# Mutations in an antibody Fv designed against a VOC family protein

The target was a VOC family protein from Actinomycetota.

Target sequence: MTQTATPNPVTWFEIHSADPDRTKAFYGSVFGWTFDDSMPGYSMIDLGDGAPIGGGIAHNDNQYPNDAVFLVQVPDVAAALAAVTEHGGSVVAEQQQTPIGLTFGYAANPDGSVFGVWCPPAE

Starting Fv, numbered sequentially along each chain: VH: EVQLVESGGGLVQPGGSLRLSCAASGFTSSSANYHWVRQAPGKGLEWVASIYTGIGNTYYADSVKGRFTISADTSKNTAYLQMNSLRAEDTAVYYCARIKFEVSRGMHVSLAYWGQGTLVTVSS VL: DIQMTQSPSSLSASVGDRVTITCRASQDIYNSLAWYQQKPGKAPKLLIYSADRLASGVPSRFSGSRSGTDFTLTISSLQPEDFATYYCQQTSIDYPLWTFGQGTKVEIK

The two are predicted to dock like this:
């Protein structure tokens, strides 16, 4: 039997903030980031050509901590969240989807550290 | 190598029906999204319909909504466009296309893969 | 719907000229814009994605740029094989109803 699976990579990160405008100003000033604000409630980060990972800034809605989380890219978000539960983690937010088939969700490891999982739209 | 081949075009009278196929090769059937773009003779490109098979969403341009139905059979790597109540203005070359997805500067899609098209002529 | 207004509808230029084609989006789409080349009798071919990035195999004489909702395709030194029609397209992932500009036909003298 030949193993063909590779580890699921981290390909997205997300900053959750009670004050996204201040957060964008900070990262823009310190690291030169620029932001796509064309979508309500979510700013995508322009990290320049060839960046191996993408990122966004979201308002935390005063219900979640100010934090920064990585998102693991998976082929099936619902299946990944089920596997998290089977291995002692917990689901923070069940699978959600965008109009073009991008899916995502959030989980916590057994120590309570939050991370996300996501699947890009099919090509 | 990804390849898209359209078929099923032809001559049809106004009010008639026609079904187009887009056969895809060079990728797996487990996840596939298809897009139809048409071009009337001497005119520009017009997006017609999209299917996102993983989540089951379909989208249509206003000009075809209610008359055209996009579908896919993932086991055959094939998408279909069922065209009903055809009108003279539906005369066009119909292209099948698929996207490429990028993340480095936010999330971006583009129609990177195109078939060579199939002609539909709606005429009495 | 996001409307794409492309200009000019046609132009004529000599080999070696710098050619500029513009496209305006009806609302902010950031870099979510692609440019396509279509030669007579052929399917469109992707030239530029993400407003200013060259697709694989596209010659470096092609470039794209954005200023707000205005987008520009530039051919720095027109070649005989660049006779074609060029289209812009909005590609926002948040807005699945895609639209194209009406096209620009480039004729070489």
């Amino acid at each position: 039997m030949t193993q063909t699976a590779t580890p699921n990579p981290v390909t997205w990160f997300e900053i959750h903030s009670a004050d996204p405008d201040r957060t964008k100003a900070f990262y823009g000033s310190v690291f030169g980031w620029t932001f796509d604000d064309s979508m309500p409630g979510y700013s995508m980060i322009d990290l320049g050509d060839g960046a191996p990972i993408g990122g966004g800034i979201a308002h935390n809605d005063n219900q979640y901590p100010n934090d920064a989380v990585f998102l693991v890219q998976v082929p099936d978000v619902a299946a990944a969240l089920a596997a998290v539960t089977e291995h002692g983690g917990s689901v923070v937010a069940e699978q959600q989807q965008t109009p073009i088939g991008l899916t995502f969700g959030y989980a916590a490891n057994p120590d309570g550290s939050v991370f996300g999982v996501w699947c890009p739209p099919a090509e | 190598e990804v390849q898209l081949v359209e078929s099923g075009g032809g001559l049809v009278q106004p009010g008639g029906s026609l079904r187009l196929s887009c056969a895809a090769s060079g990728f797996t059937s487990s996840s596939a999204n298809y897009h139809w773009v048409r071009q009337a003779p001497g005119k520009g490109l017009e997006w017609v319909a999209s299917i996102y098979t993983g989540i089951g969403n379909t989208y249509y341009a206003d000009s075809v909504k209610g008359r055209f139905t996009i579908s896919a059979d993932t086991s055959k790597n094939t998408a279909y466009l069922q065209m009903n109540s055809l009108r003279a203005e539906d005369t066009a070359v119909y292209y099948c296309a698929r996207i490429k997805f990028e993340v480095s500067r936010g999330m971006h899609v583009s129609l990177a893969y195109w078939g060579q098209g199939t002609l539909v002529t709606v005429s009495s | 719907d996001i409307q794409m207004t492309q200009s000019p509808s046609s132009l004529s230029a000599s080999v070696g000229d710098r050619v500029t084609i513009t496209c305006r989006a009806s609302q902010d789409i950031y870099n979510s814009l692609a440019w396509y080349q279509q030669k007579p009798g052929k399917a469109p071919k992707l030239l530029i994605y993400s407003a200013d990035r060259l697709a694989s195999g596209v010659p470096s004489r092609f470039s794209g740029s954005r200023s707000g909702t205005d987008f520009t395709l530039t051919i720095s030194s027109l070649q005989p094989e660049d006779f074609a029609t060029y289209y812009c397209q909005q590609t926002s992932i948040d807005y699945p109803l895609w639209t194209f500009g009406q096209g620009t036909k480039v004729e070489i003298k």

All structures and binding changes described here are computational predictions, not experimental observations.

## CDR-H1 and the target's C-terminal end

Round 1 introduced VH A32K, replacing an alanine that only grazed target A122. Predicted binding was reduced. The lysine made no closer contact, while VH N33 lost its packing against A122, and VH R98 and I99 lost theirs against target E123. The long side chain may have disturbed the seating of the target's tail.

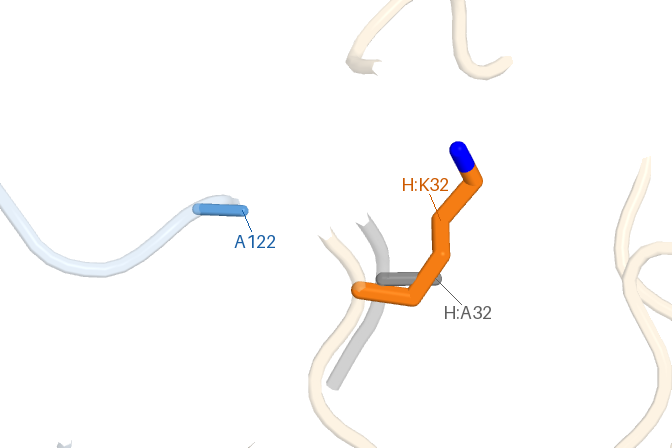
VH A32K beside target A122, with the old side chain in gray, the new one in orange and target residues in blue. Dashes in these pictures mark polar contacts in a single prediction; the text counts only contacts that most of the models share.

Round 2 tested VH N33F. The asparagine lay against target A122 and hydrogen-bonded to its backbone. The variant was expected to be a much weaker binder, and could not be placed reliably on the target. Phenylalanine cannot supply that side-chain hydrogen bond and may also have been too bulky.

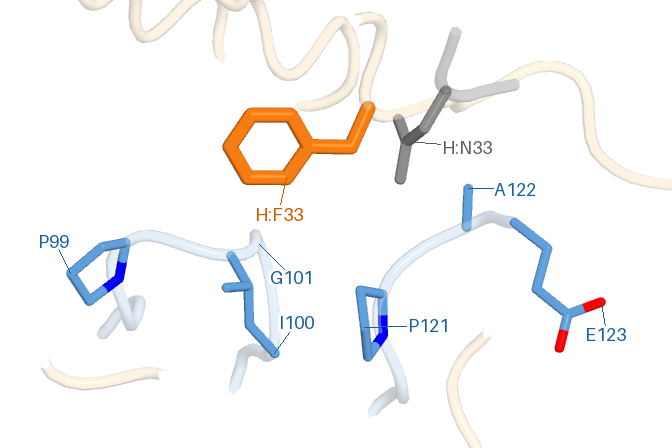
VH N33F with target P99, I100, G101, P121, A122 and E123.

In round 3, VH N33G removed the same side chain from target A122 altogether. Predicted binding was again sharply reduced, with no dependable model of the complex. Since both a larger and a smaller residue fared badly, the asparagine's polar amide and fit probably mattered.

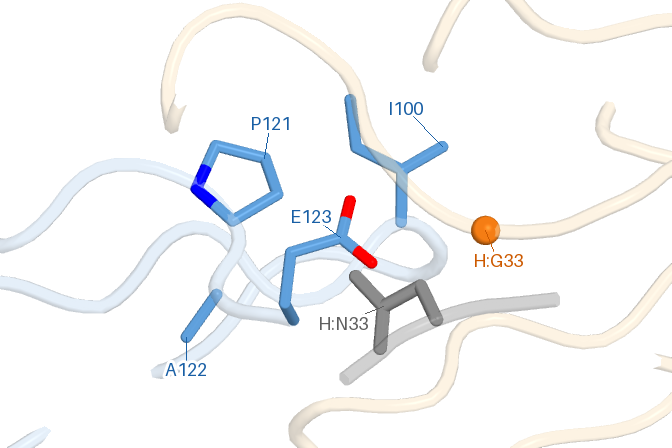
VH N33G with target I100, P121, A122 and E123.

## CDR-H3, CDR-H2 and CDR-L3 at the target's loops

Round 4 made VH S104A in CDR-H3, where serine rested against target A51 and shared a backbone hydrogen bond with target L47. Predicted binding was essentially unchanged. Alanine kept the hydrogen bond but lost the A51 contact, suggesting that the serine hydroxyl contributed little.

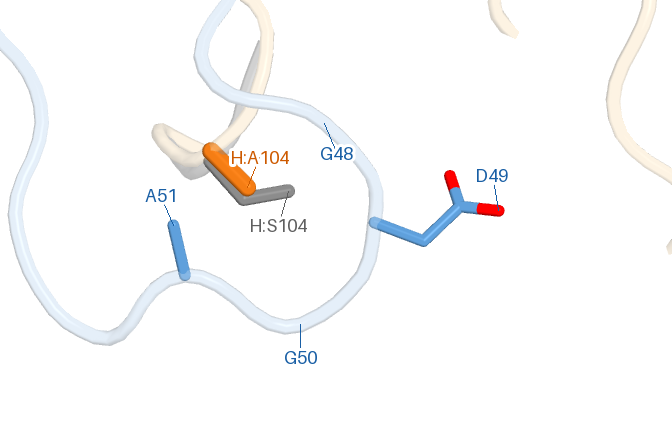
VH S104A with target G48, D49, G50 and A51.

The mutation in round 5 was VH N57T, at a CDR-H2 position that brushed target T98 and P99. The variant was expected to bind about as well as the parent sequence. Threonine made only a glancing contact with target Q97, so both residues probably sat too far out to matter.

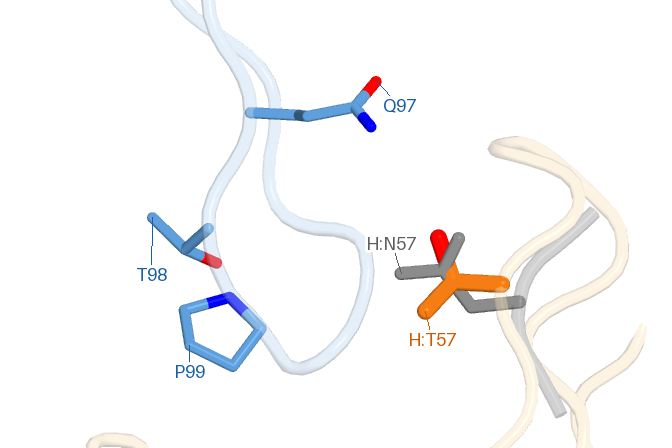
VH N57T with target Q97, T98 and P99.

Round 6 tried VH S104T, again replacing the serine that contacted target L47 and A51. There was little change in predicted binding. Threonine lost both interactions and only skimmed target G48, which suggests that neither was essential.

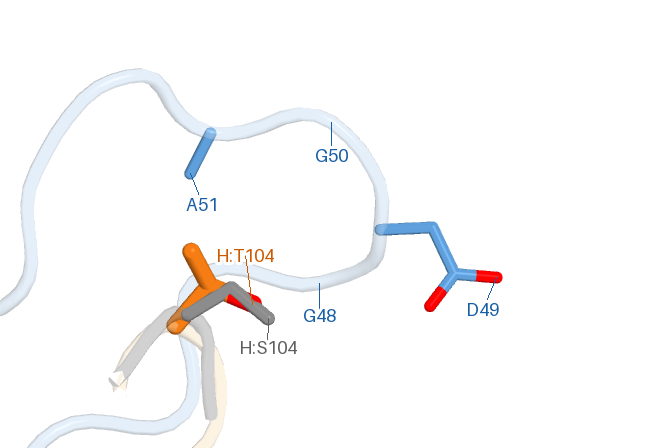
VH S104T with target G48, D49, G50 and A51.

In round 7, VL D94I replaced a CDR-L3 aspartate that lay against target M39. Predicted binding stayed about the same. Isoleucine also contacted M39 but reached nothing new; exchanging a charge for a hydrophobic group was apparently not enough by itself.

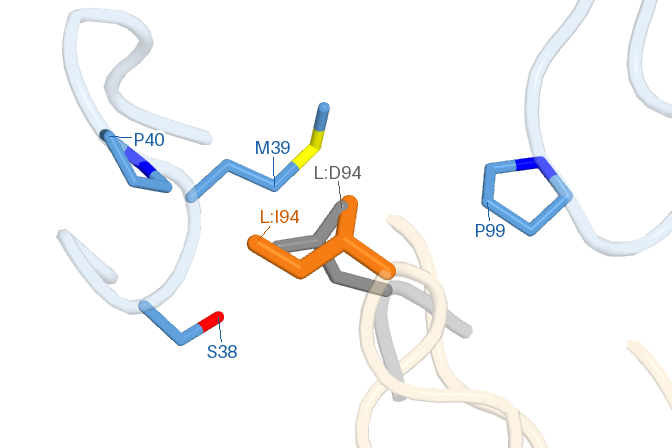
VL D94I with target S38, M39, P40 and P99.

## Along CDR-H3

Round 8 introduced VH I99T, where isoleucine was in close contact with target E123. The variant was expected to be a weaker binder. Threonine scarcely reached E123, and a new backbone hydrogen bond between VH N33 and E123 did not compensate. The larger nonpolar side chain probably supported the target's tail better.

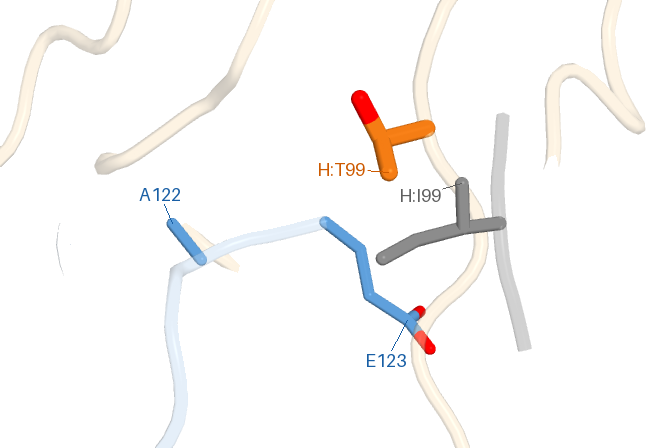
VH I99T with target A122 and E123.

Round 9 tested VH M107E. The methionine nestled among target W12, M44, L102 and W118. Predicted binding was greatly reduced, and the position of the Fv became uncertain. Burying a carboxylate among these aromatic and nonpolar side chains would probably carry a high desolvation cost.

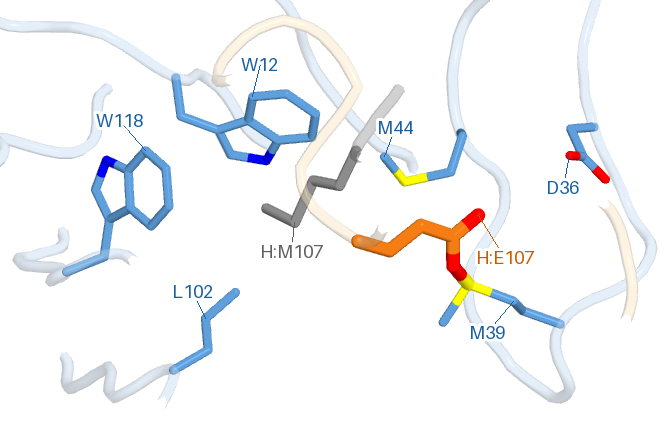
VH M107E with target W12, D36, M39, M44, L102 and W118.

In round 10, VH I99P replaced the isoleucine beside target E123. A far weaker binder was expected, and no trustworthy complex emerged. Like threonine, proline offers less nonpolar reach, and its constrained backbone may also have distorted the base of CDR-H3.

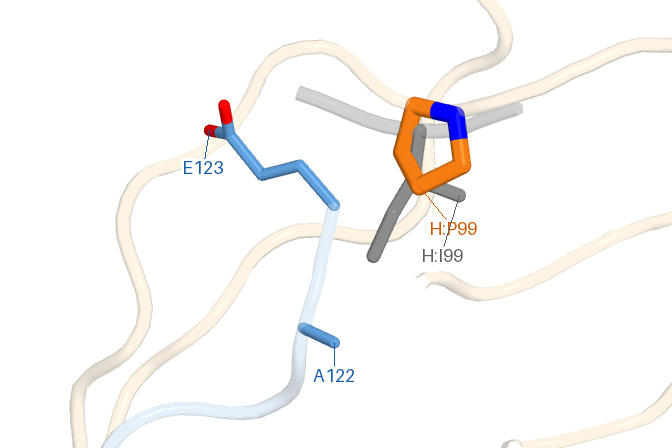
VH I99P, overlaid on the parent's pose, with target A122 and E123.

Round 11 made VH F101G. The phenylalanine ring lay against target W118, P120 and P121, while the residue's backbone hydrogen-bonded to target E123. Predicted binding was heavily reduced, and the binding mode was unresolved. Removing the ring probably left this hydrophobic surface uncovered and loosened the loop.

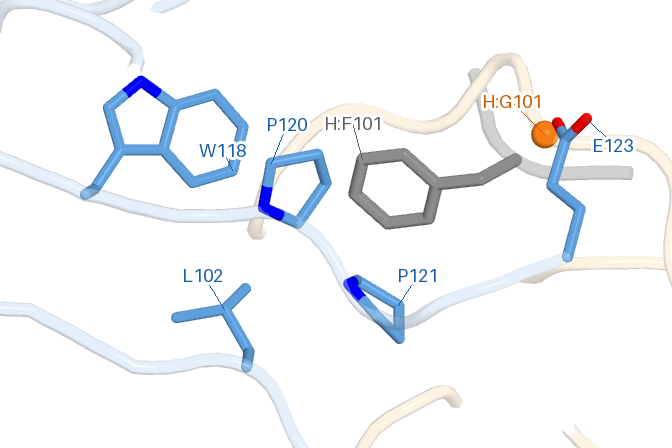
VH F101G, overlaid on the parent's pose, with target L102, W118, P120, P121 and E123.

Round 12 introduced VH S104G at the serine adjoining target L47 and A51. Predicted binding was improved, and this variant became the parent sequence. Glycine kept the backbone hydrogen bond to L47 and lost the A51 contact, just as alanine had, so the contacts do not explain the gain. It may have allowed a loop conformation less accessible to serine, alanine or threonine.

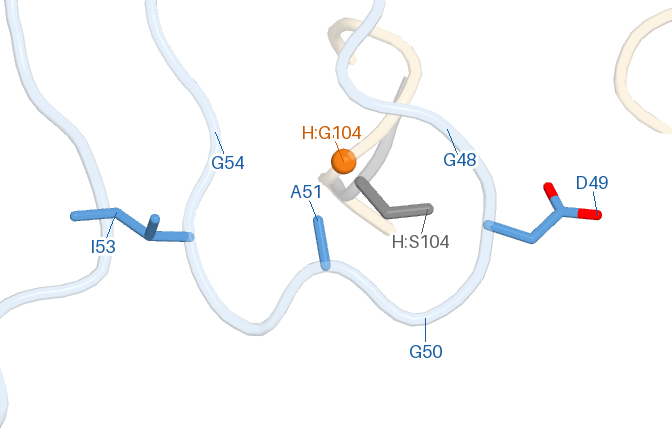
VH S104G with target G48, D49, G50, A51, I53 and G54.

In round 13, VH R105N replaced an arginine that formed a salt bridge with target D46 and lay against D46 and G48. The variant was expected to be a stronger binder, and the mutation was carried forward with VH S104G. Asparagine hydrogen-bonded to target D46 and to the backbone of L47 and G48, and fitted against L47 and A51.

The surrounding contacts shifted too. VH G104 switched its backbone hydrogen bond from target L47 to G54, VH G106 lost its bond to target I45, and VL Y30 lost its packing against target F35. A short amide able to engage the loop's backbone apparently suited this site better than a long, charged side chain, although it was tested only alongside VH G104.

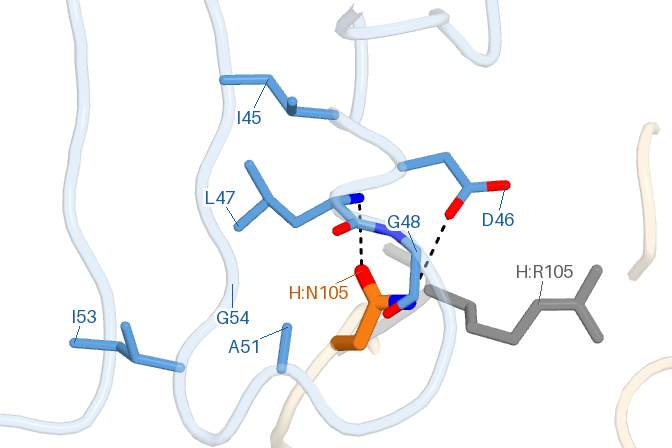
VH R105N with target I45, D46, L47, G48, A51, I53 and G54.

## Around the target's tail and M39

Round 14 repeated VH A32K on the updated parent sequence, in which the alanine still made marginal contact with target A122. Predicted binding was reduced. This time lysine did sit against A122, but VH N33 again lost its packing there, as did VH R98 and I99 at target E123. The new contact seemingly could not repay those losses.

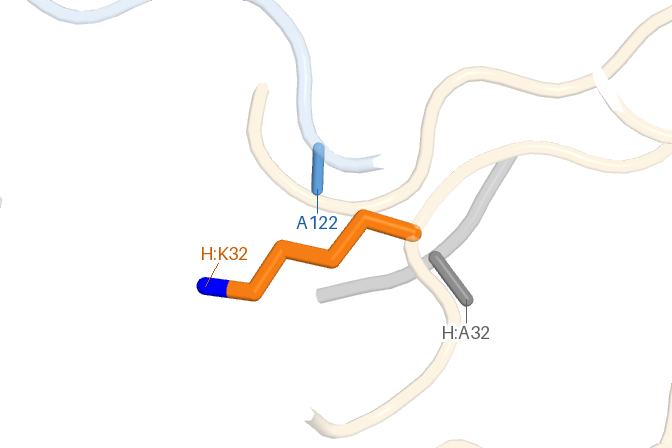
VH A32K with target A122.

Round 15 tested VH K100P, at a CDR-H3 lysine that only just reached target E123. The variant was expected to be a much weaker binder, with no reliable placement on the target. So slight a contact hardly explains the drop. More likely, proline disrupted the backbone that positions the neighboring VH I99 and F101.

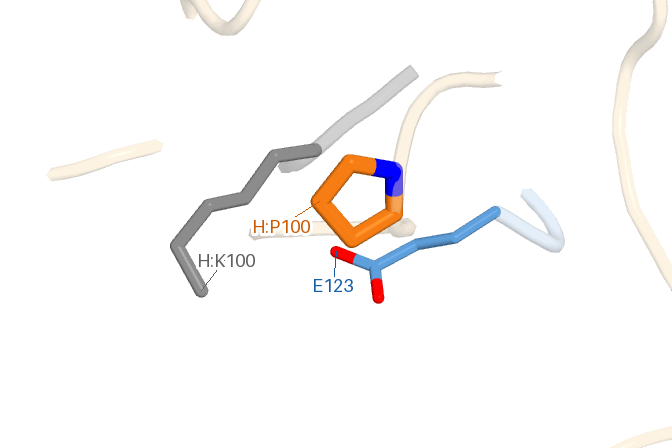
VH K100P, overlaid on the parent's pose, with target E123.

In round 16, VL D94W replaced the aspartate next to target M39. Predicted binding was improved, and the mutation was kept. Tryptophan retained the M39 contact and extended to target Y42 and M44. VL I93 also gained contact with M44, and VH N33 formed a backbone hydrogen bond with target E123. The broad indole ring probably covered a methionine-rich, aromatic patch that neither aspartate nor isoleucine could span.

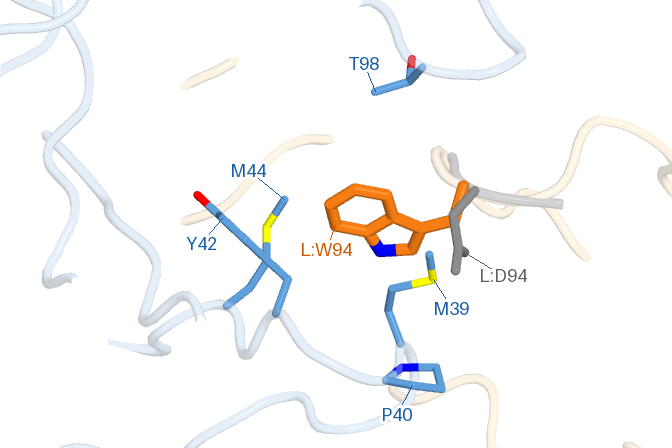
VL D94W with target M39, P40, Y42, M44 and T98.

## The resulting interface

The best design combined VH S104G, VH R105N and VL D94W. It was expected to be a much stronger binder than the starting Fv, and its interface was modelled with confidence.

Final Fv: VH: EVQLVESGGGLVQPGGSLRLSCAASGFTSSSANYHWVRQAPGKGLEWVASIYTGIGNTYYADSVKGRFTISADTSKNTAYLQMNSLRAEDTAVYYCARIKFEVGNGMHVSLAYWGQGTLVTVSS VL: DIQMTQSPSSLSASVGDRVTITCRASQDIYNSLAWYQQKPGKAPKLLIYSADRLASGVPSRFSGSRSGTDFTLTISSLQPEDFATYYCQQTSIWYPLWTFGQGTKVEIK

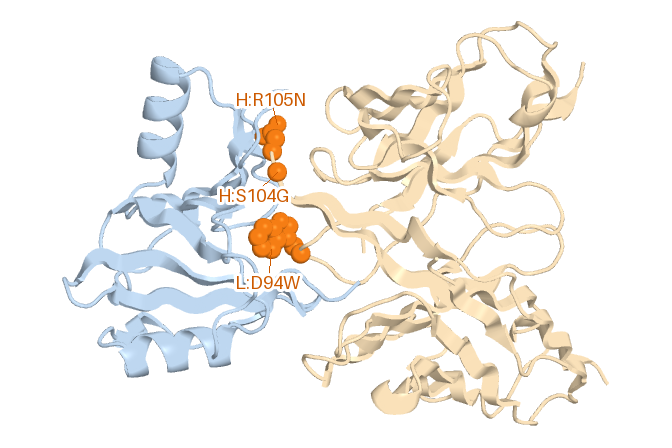
The final complex, with the target in pale blue, the Fv in pale orange and side chains that differ from the start as orange spheres.

The predictions favored substantial hydrophobic side chains over the target's nonpolar face: methionine at VH 107 against W12, M44, L102 and W118, an aromatic ring at VH 101 against W118, P120 and P121, and tryptophan at VL 94 across M39, Y42 and M44. VH V103 also covered target W12 and W118, and VH Y52, I55 and Y59 met the target's Q97–G101 segment, but these positions were not varied.

At the edges, the predictions favored close fit and hydrogen bonding to the target's backbone. The target's D46–G54 segment was best matched by glycine at VH 104 followed by asparagine at VH 105, even at the cost of a salt bridge. The target's A122–E123 tail was held by VH N33, R98 and I99, with a small residue preferred at VH 32.

The changes predicted to be worth avoiding were a negative charge at VH 107, loss of the ring at VH 101, phenylalanine or glycine at VH 33, lysine at VH 32, threonine at VH 99, and proline at VH 99 or 100.